Designing a minibinder against ribosome-binding factor A

The target was ribosome-binding factor A from Bacillota, a protein that helps the small ribosomal subunit mature.

Target sequence: MSIKQERLNQIIFKEVSEIIQFSLKDPNIGFVTITDVQVTNDYSYATIYVSFLGKQERNEAGIKALNHGKGFIRSELAKKLTIRKVPELLFKLDETLTKSRKIDAILQEIKKDDK

Starting design, 68 residues: PSLAARLLRRAKRRLKRKLRRYMRANGYSRQLERAHVGFVDMLGDDDAERNYRHVREYERKFDRFAAQ

Folding the sequences together gives this model.
């Protein structure tokens, strides 16, 4: 991955985060953060991985809301970028950052009962 | 540092403390905690007045979310 590509990932991360939090006025999104940005080698597409706080059921509503608003988000991003090719945006859940600490705590309690 | 920068730092500390407390109490992973706190850290002194308003807006959104 080139330095130019990595710099673009960082810019998209910052700018899209701010657009989502402060420009996109959609209550259905919930409380969300971007965890990763991956731009294709030809800069045509950007996959934006997100995580939501709250109940797991909120994830589907939040992802739908983000992807419904991706045209607005891309338009706002284009105003901030000076490059000629602004990638198409796709929002996906970050499945690697799951809520698993409760299970770990339960397993710790079971081990304490061991003899 | 400017007044705006001092206010921003104070507001960021308060918001990050709230986020960490909430996320730890609700069993979120360390990596996810770092991601949410990291967004607050991106709101830097380079535009302290704007970022101070953003941190206050974000904290208000978080407080409303957490009260649910």

The binder lay with its three helices against a largely hydrophobic surface. Its L19, M23, Y28, H36, F62 and F65 gathered around the target's F31 and L53, while its F39, H54, E57 and Y58 surrounded the target's F22. Binder Q31 and L32 met target L97, and binder M42 met target F13 and K14. Polar links ran from binder R50, E57 and K61 to target E18, K25 and Q21, respectively.

All structures and binding outcomes here are computer predictions, not measurements. Each round applied a mutation to the binder and was compared with the running best, which changed only where stated.

Round 1. H54V was predicted to be damaging. In helix 3, histidine had rested against the target's F22, whereas valine touched its E18 instead. The pose shifted, and binder F39 and Y58 also lost F22, although binder H36 gained hydrogen bonds to target T33 and S51. Valine was probably too short to help enclose the F22 ring.

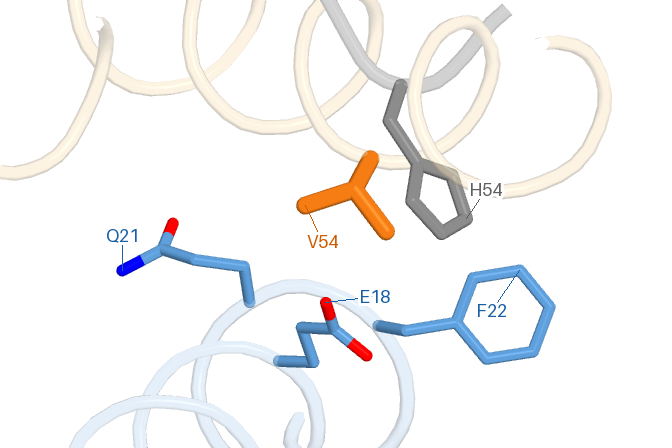
H54V near target E18, Q21 and F22, with the old side chain in gray, the new one in orange and target residues in blue. The close-ups each come from a single predicted structure, whose polar contacts are dashed; the text goes by what most predictions agree on, which may be fewer bonds.

Round 2. L43I was predicted to be severely damaging. This loop leucine only grazed the target's E18, and isoleucine made no steady contact. Binder R50 lost its salt bridge to target E18, E57 lost target F22, and K61 lost a hydrogen bond to target Q21. Branching nearer the backbone may have disturbed the loop that positions helix 3.

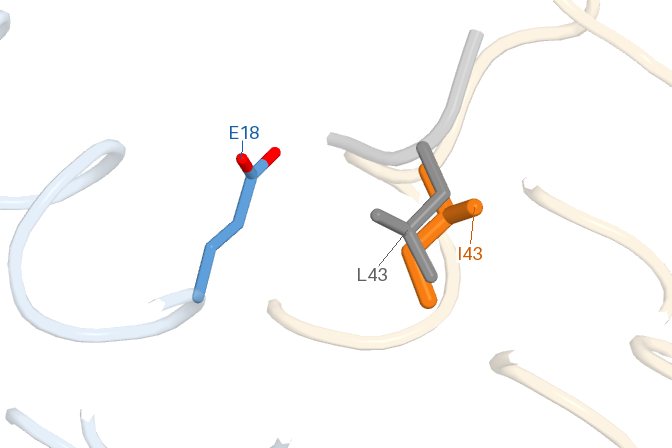
L43I beside target E18.

Round 3. Shortening a helix 3 acid with E57D was predicted to be damaging. Glutamate had lain against the target's F22 and formed a salt bridge with its K25, while aspartate merely brushed F22. The charge was unchanged, so reach seems to have mattered.

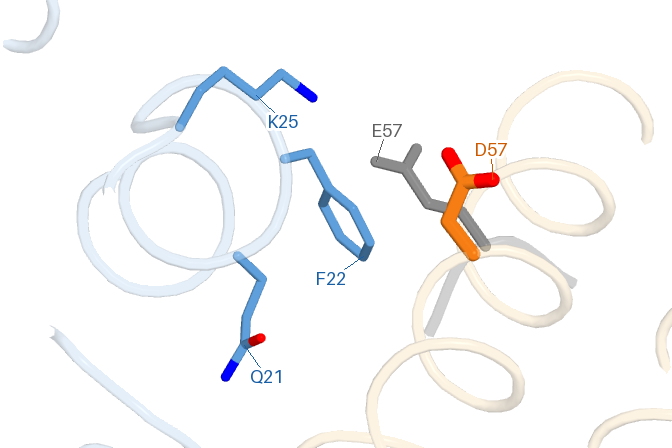
E57D with target Q21, F22 and K25.

Round 4. The prediction for Y28F was a damaging one. The loop ring still met the target's L53, but the hydrogen bond to the backbone of its G54 disappeared along with the hydroxyl. A new bond from binder H36 to target T33 apparently did not compensate.

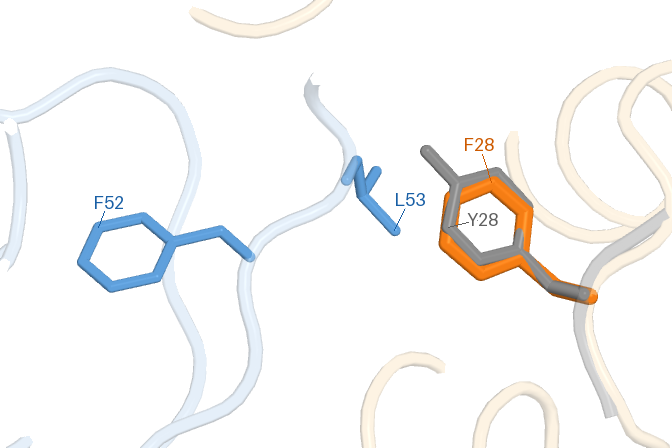
Y28F near target F52 and L53, with the old binder laid onto the new pose.

Round 5. R30L was predicted to be advantageous and became the running best. Neither side chain at this helix 2 position touched the target steadily, so contacts do not explain the gain. Removing a positive charge in the vicinity of target R101 is one possibility.

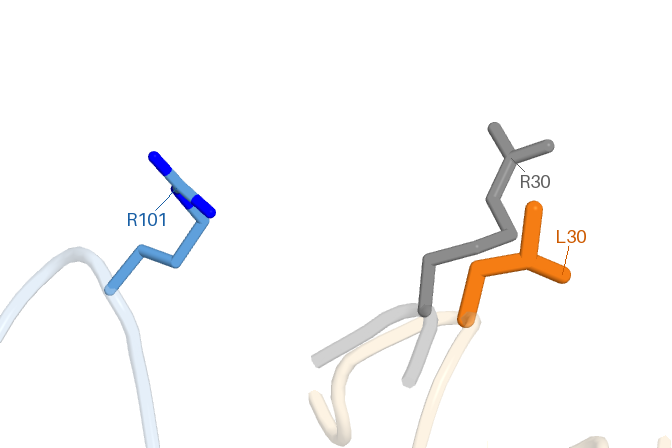
R30L and target R101.

Round 6. K61E, a charge reversal in helix 3, was predicted to be damaging. Lysine had hydrogen-bonded to the target's Q21, including its backbone, whereas glutamate lay against its F31. Binder L19 and H36 lost target F31, and E57 lost target F22, despite new bonds from binder G27 and S29 to the target backbone at T98, K99 and R101. Glutamate cannot donate a hydrogen bond as lysine does, which probably cost the attachment at Q21.

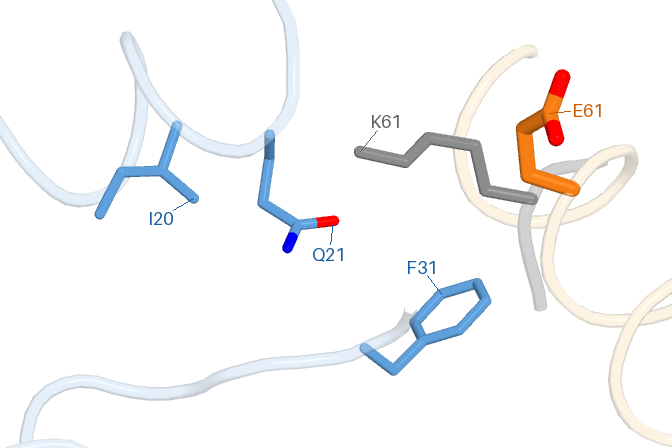
K61E with target I20, Q21 and F31.

Round 7. F65W was predicted to be highly damaging. Tryptophan in helix 3 kept the contacts with target F31, L53 and G54 and added G30 and R58, and the backbone of binder Y28 bonded to target R101. However, binder L19 lost target F31. The larger ring may have crowded its neighbours, even while touching more of the target.

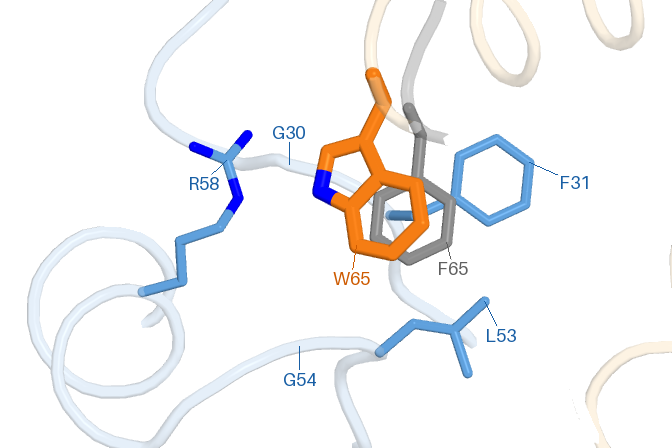
F65W among target G30, F31, L53, G54 and R58.

Round 8. L15I was predicted to be advantageous, and it joined R30L in the running best. This helix 1 position had no steady target contact before or after, but binder Y22 now reached the target's L53. A change in the binder's internal packing may have brought it into place.

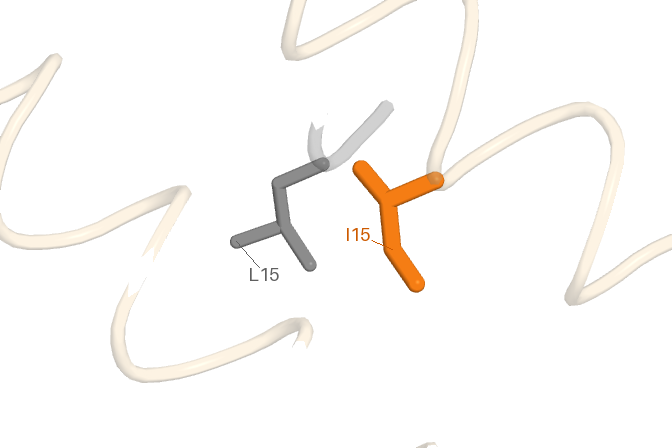
L15I, with no target residue close enough to be drawn.

Round 9. S29I was predicted to be severely damaging. The loop serine had lightly touched target L97, S100, R101 and D104, and with isoleucine the complex could not be modelled with confidence. A bulky, branched group may not fit there, or the loop may need serine to hold its shape.

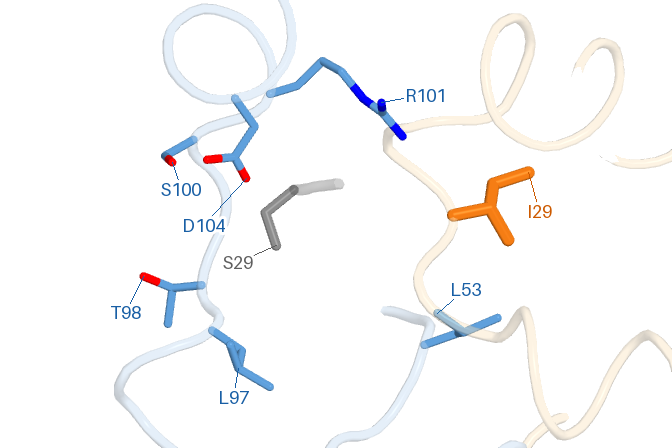
S29I near target L97, S100, R101 and D104, with the variant laid onto the earlier design's pose.

Round 10. For F39N, the predicted damage was large. The helix 2 phenylalanine had covered target S17, E18, Q21 and F22, and the asparagine variant yielded no reliable binding arrangement. A small amide presumably could not replace the ring's broad nonpolar surface.

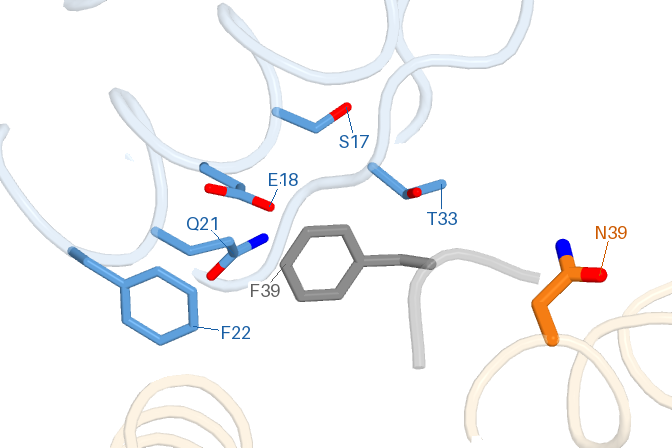
F39N near target S17, E18, Q21, F22 and T33, with the variant laid onto the earlier design's pose.

Round 11. F39Q was also predicted to be highly damaging. Glutamine left the ring's site on the target helix, touching target T33 and bonding to the backbone of V32. Binder H36 traded target F31 for S51, R50 lost its bridge to target E18, and Y58 lost target F22. New hydrogen bonds seemed a poor substitute for filling that site.

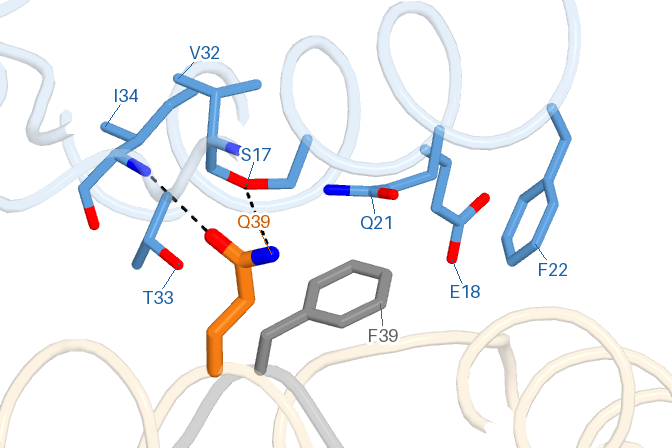
F39Q with target S17, E18, Q21, F22, V32 and T33.

Round 12. H54K was predicted to be tolerated, with no clear gain, and was not kept. Lysine preserved the contact with target F22 and formed a salt bridge with target E18, but binder R50 lost its own bridge to that residue. One ion pair appears simply to have replaced another.

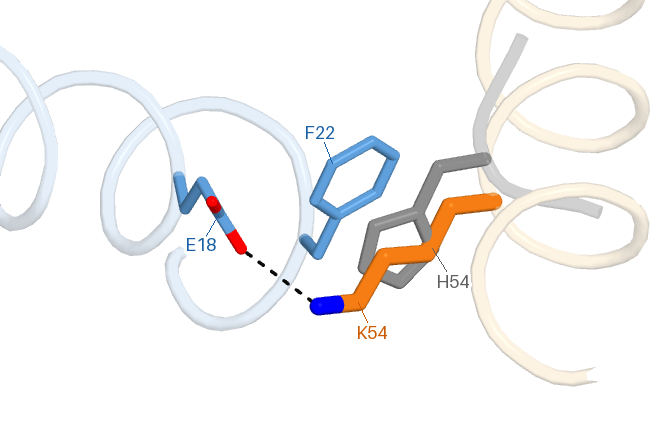
H54K with target E18 and F22.

Round 13. K61L came out as damaging in the prediction. Leucine only skimmed target Q21 and F31 and could not make lysine's hydrogen bonds to Q21. Together with the glutamate result, this suggested a need for a long hydrogen-bond donor.

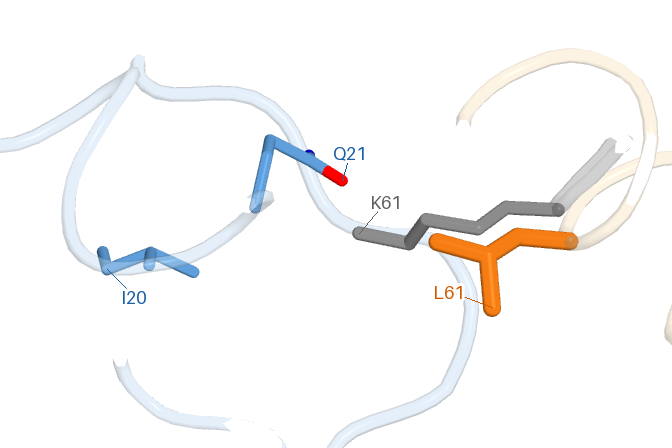
K61L near target I20 and Q21.

Round 14. F65Y was predicted to be damaging. Tyrosine bonded to the target backbone at P27 and G30 and touched G30, F31 and R58, but gave up L53 and G54. Binder F39 also lost target E18. As with tryptophan, enlarging the ring seemed to unsettle a site that phenylalanine already fitted.

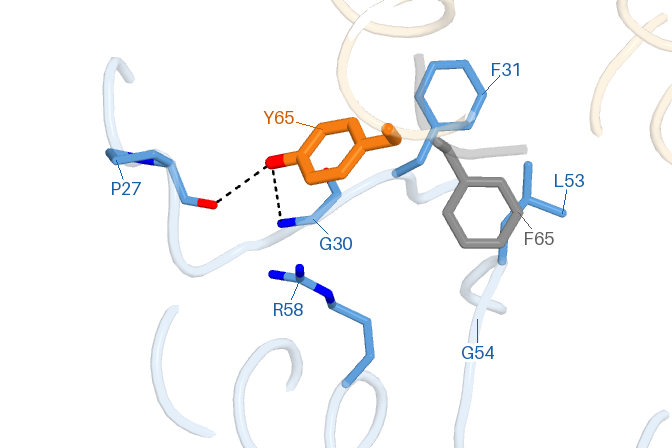
F65Y among target P27, G30, F31, L53, G54 and R58.

Round 15. Q31M was predicted to be tolerated and was not carried forward. Both side chains in helix 2 leaned on the target's L97, while binder F39 lost its contact with target E18. Extra hydrophobicity seemed to offer little at this position.

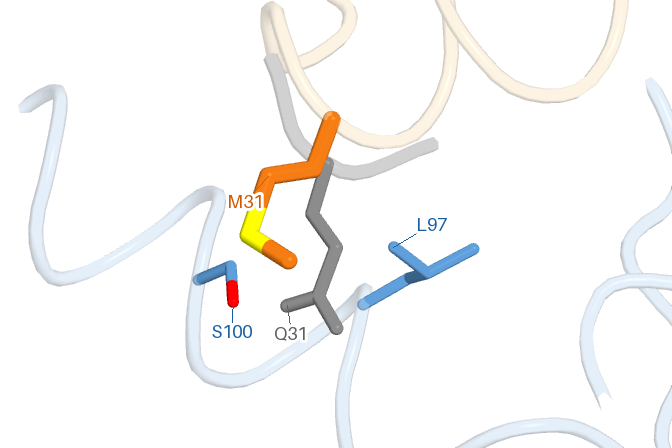
Q31M beside target L97 and S100.

Round 16. H36F was predicted to be advantageous and entered the running best alongside L15I and R30L. In helix 2, histidine had touched target F31, V32, T33 and L53, and phenylalanine kept these and added F52. A slightly larger, nonpolar ring probably suited this mostly hydrophobic strand surface better.

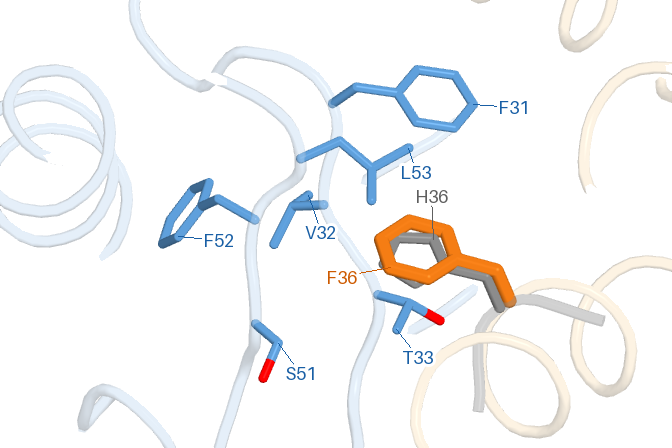
H36F against target F31, V32, T33, S51, F52 and L53.

Round 17. R24A made no clear difference to predicted binding, so it was tolerated but not adopted. Arginine and alanine in helix 1 both had only marginal contact with target R101, suggesting that this side chain contributed little.

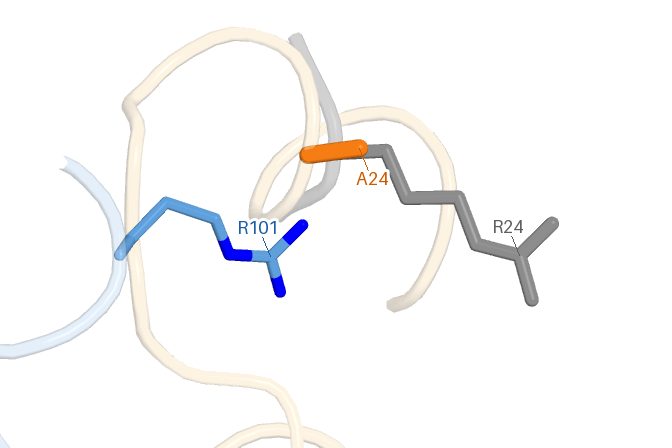
R24A near target R101.

Round 18. H54F was predicted to be damaging. The new ring still met target F22, but binder L43 lost that residue and binder F39 lost target E18. Since lysine was tolerated and valine was not, the position may need both reach and polarity, as it lies beside the charged E18.

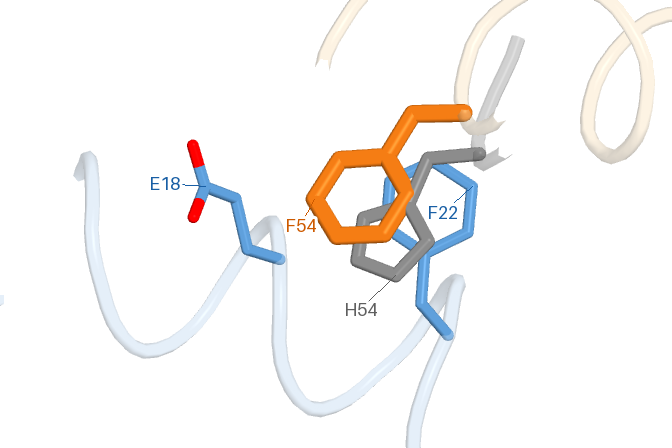
H54F with target E18 and F22.

Round 19. Predictions made F39L severely damaging. Leucine retained target S17, Q21 and F22 but not E18. Binder L19 lost target F31, E57 lost target F22, and K61 lost its bond to the target's Q21 backbone, although K61 gained target F31 and M42 gained target S17. With both amides also faring badly, the ring's size and flat shape probably mattered as well as its hydrophobicity.

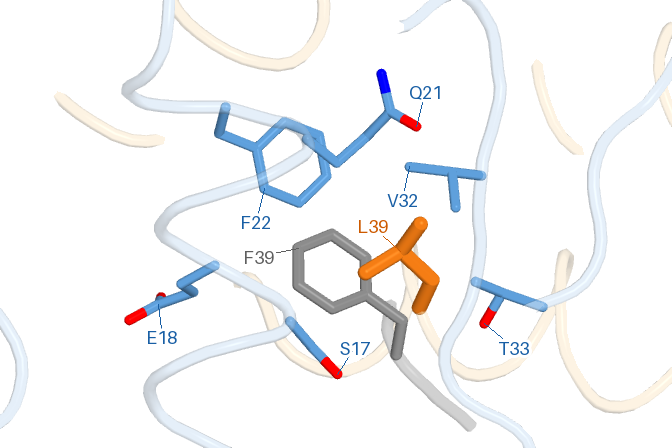
F39L with target S17, E18, Q21, F22, V32 and T33.

The best design overall was L15I+R30L+H36F. It had a confidently modelled interface and was predicted to bind far better than the start.

Final design: PSLAARLLRRAKRRIKRKLRRYMRANGYSLQLERAFVGFVDMLGDDDAERNYRHVREYERKFDRFAAQ

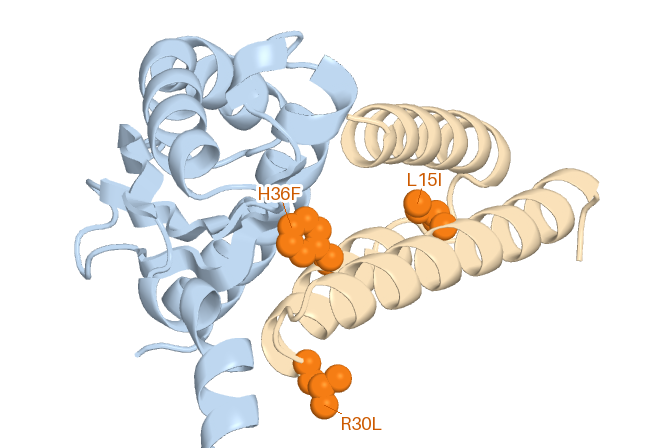
The whole final complex, with the target in pale blue, the binder in pale orange and the side chains that differ from the start as orange spheres.

The predictions favor a binder that covers two neighbouring patches on this target. Around target F31 and L53, they favor phenylalanine at binder positions 36 and 65 and a tyrosine at 28 that bonds to the target's G54 backbone. Binder L19, Y22, M23 and F62 completed this patch, though they were never varied. Around target F22, they favor phenylalanine at 39 above all, with leucine at 43 and histidine or lysine at 54.

At the rim, the predictions favor long polar side chains: glutamate at 57 for target K25, lysine at 61 for target Q21, and a basic partner for target E18. They also favor serine at 29, which bonded to target S100 in the final model, and, away from direct contact, isoleucine at 15 and leucine at 30. They argue against isoleucine at loop positions 29 and 43, smaller or polar residues at 39, larger rings at 65, and new contacts that come at the expense of the packing around target F22 and F31.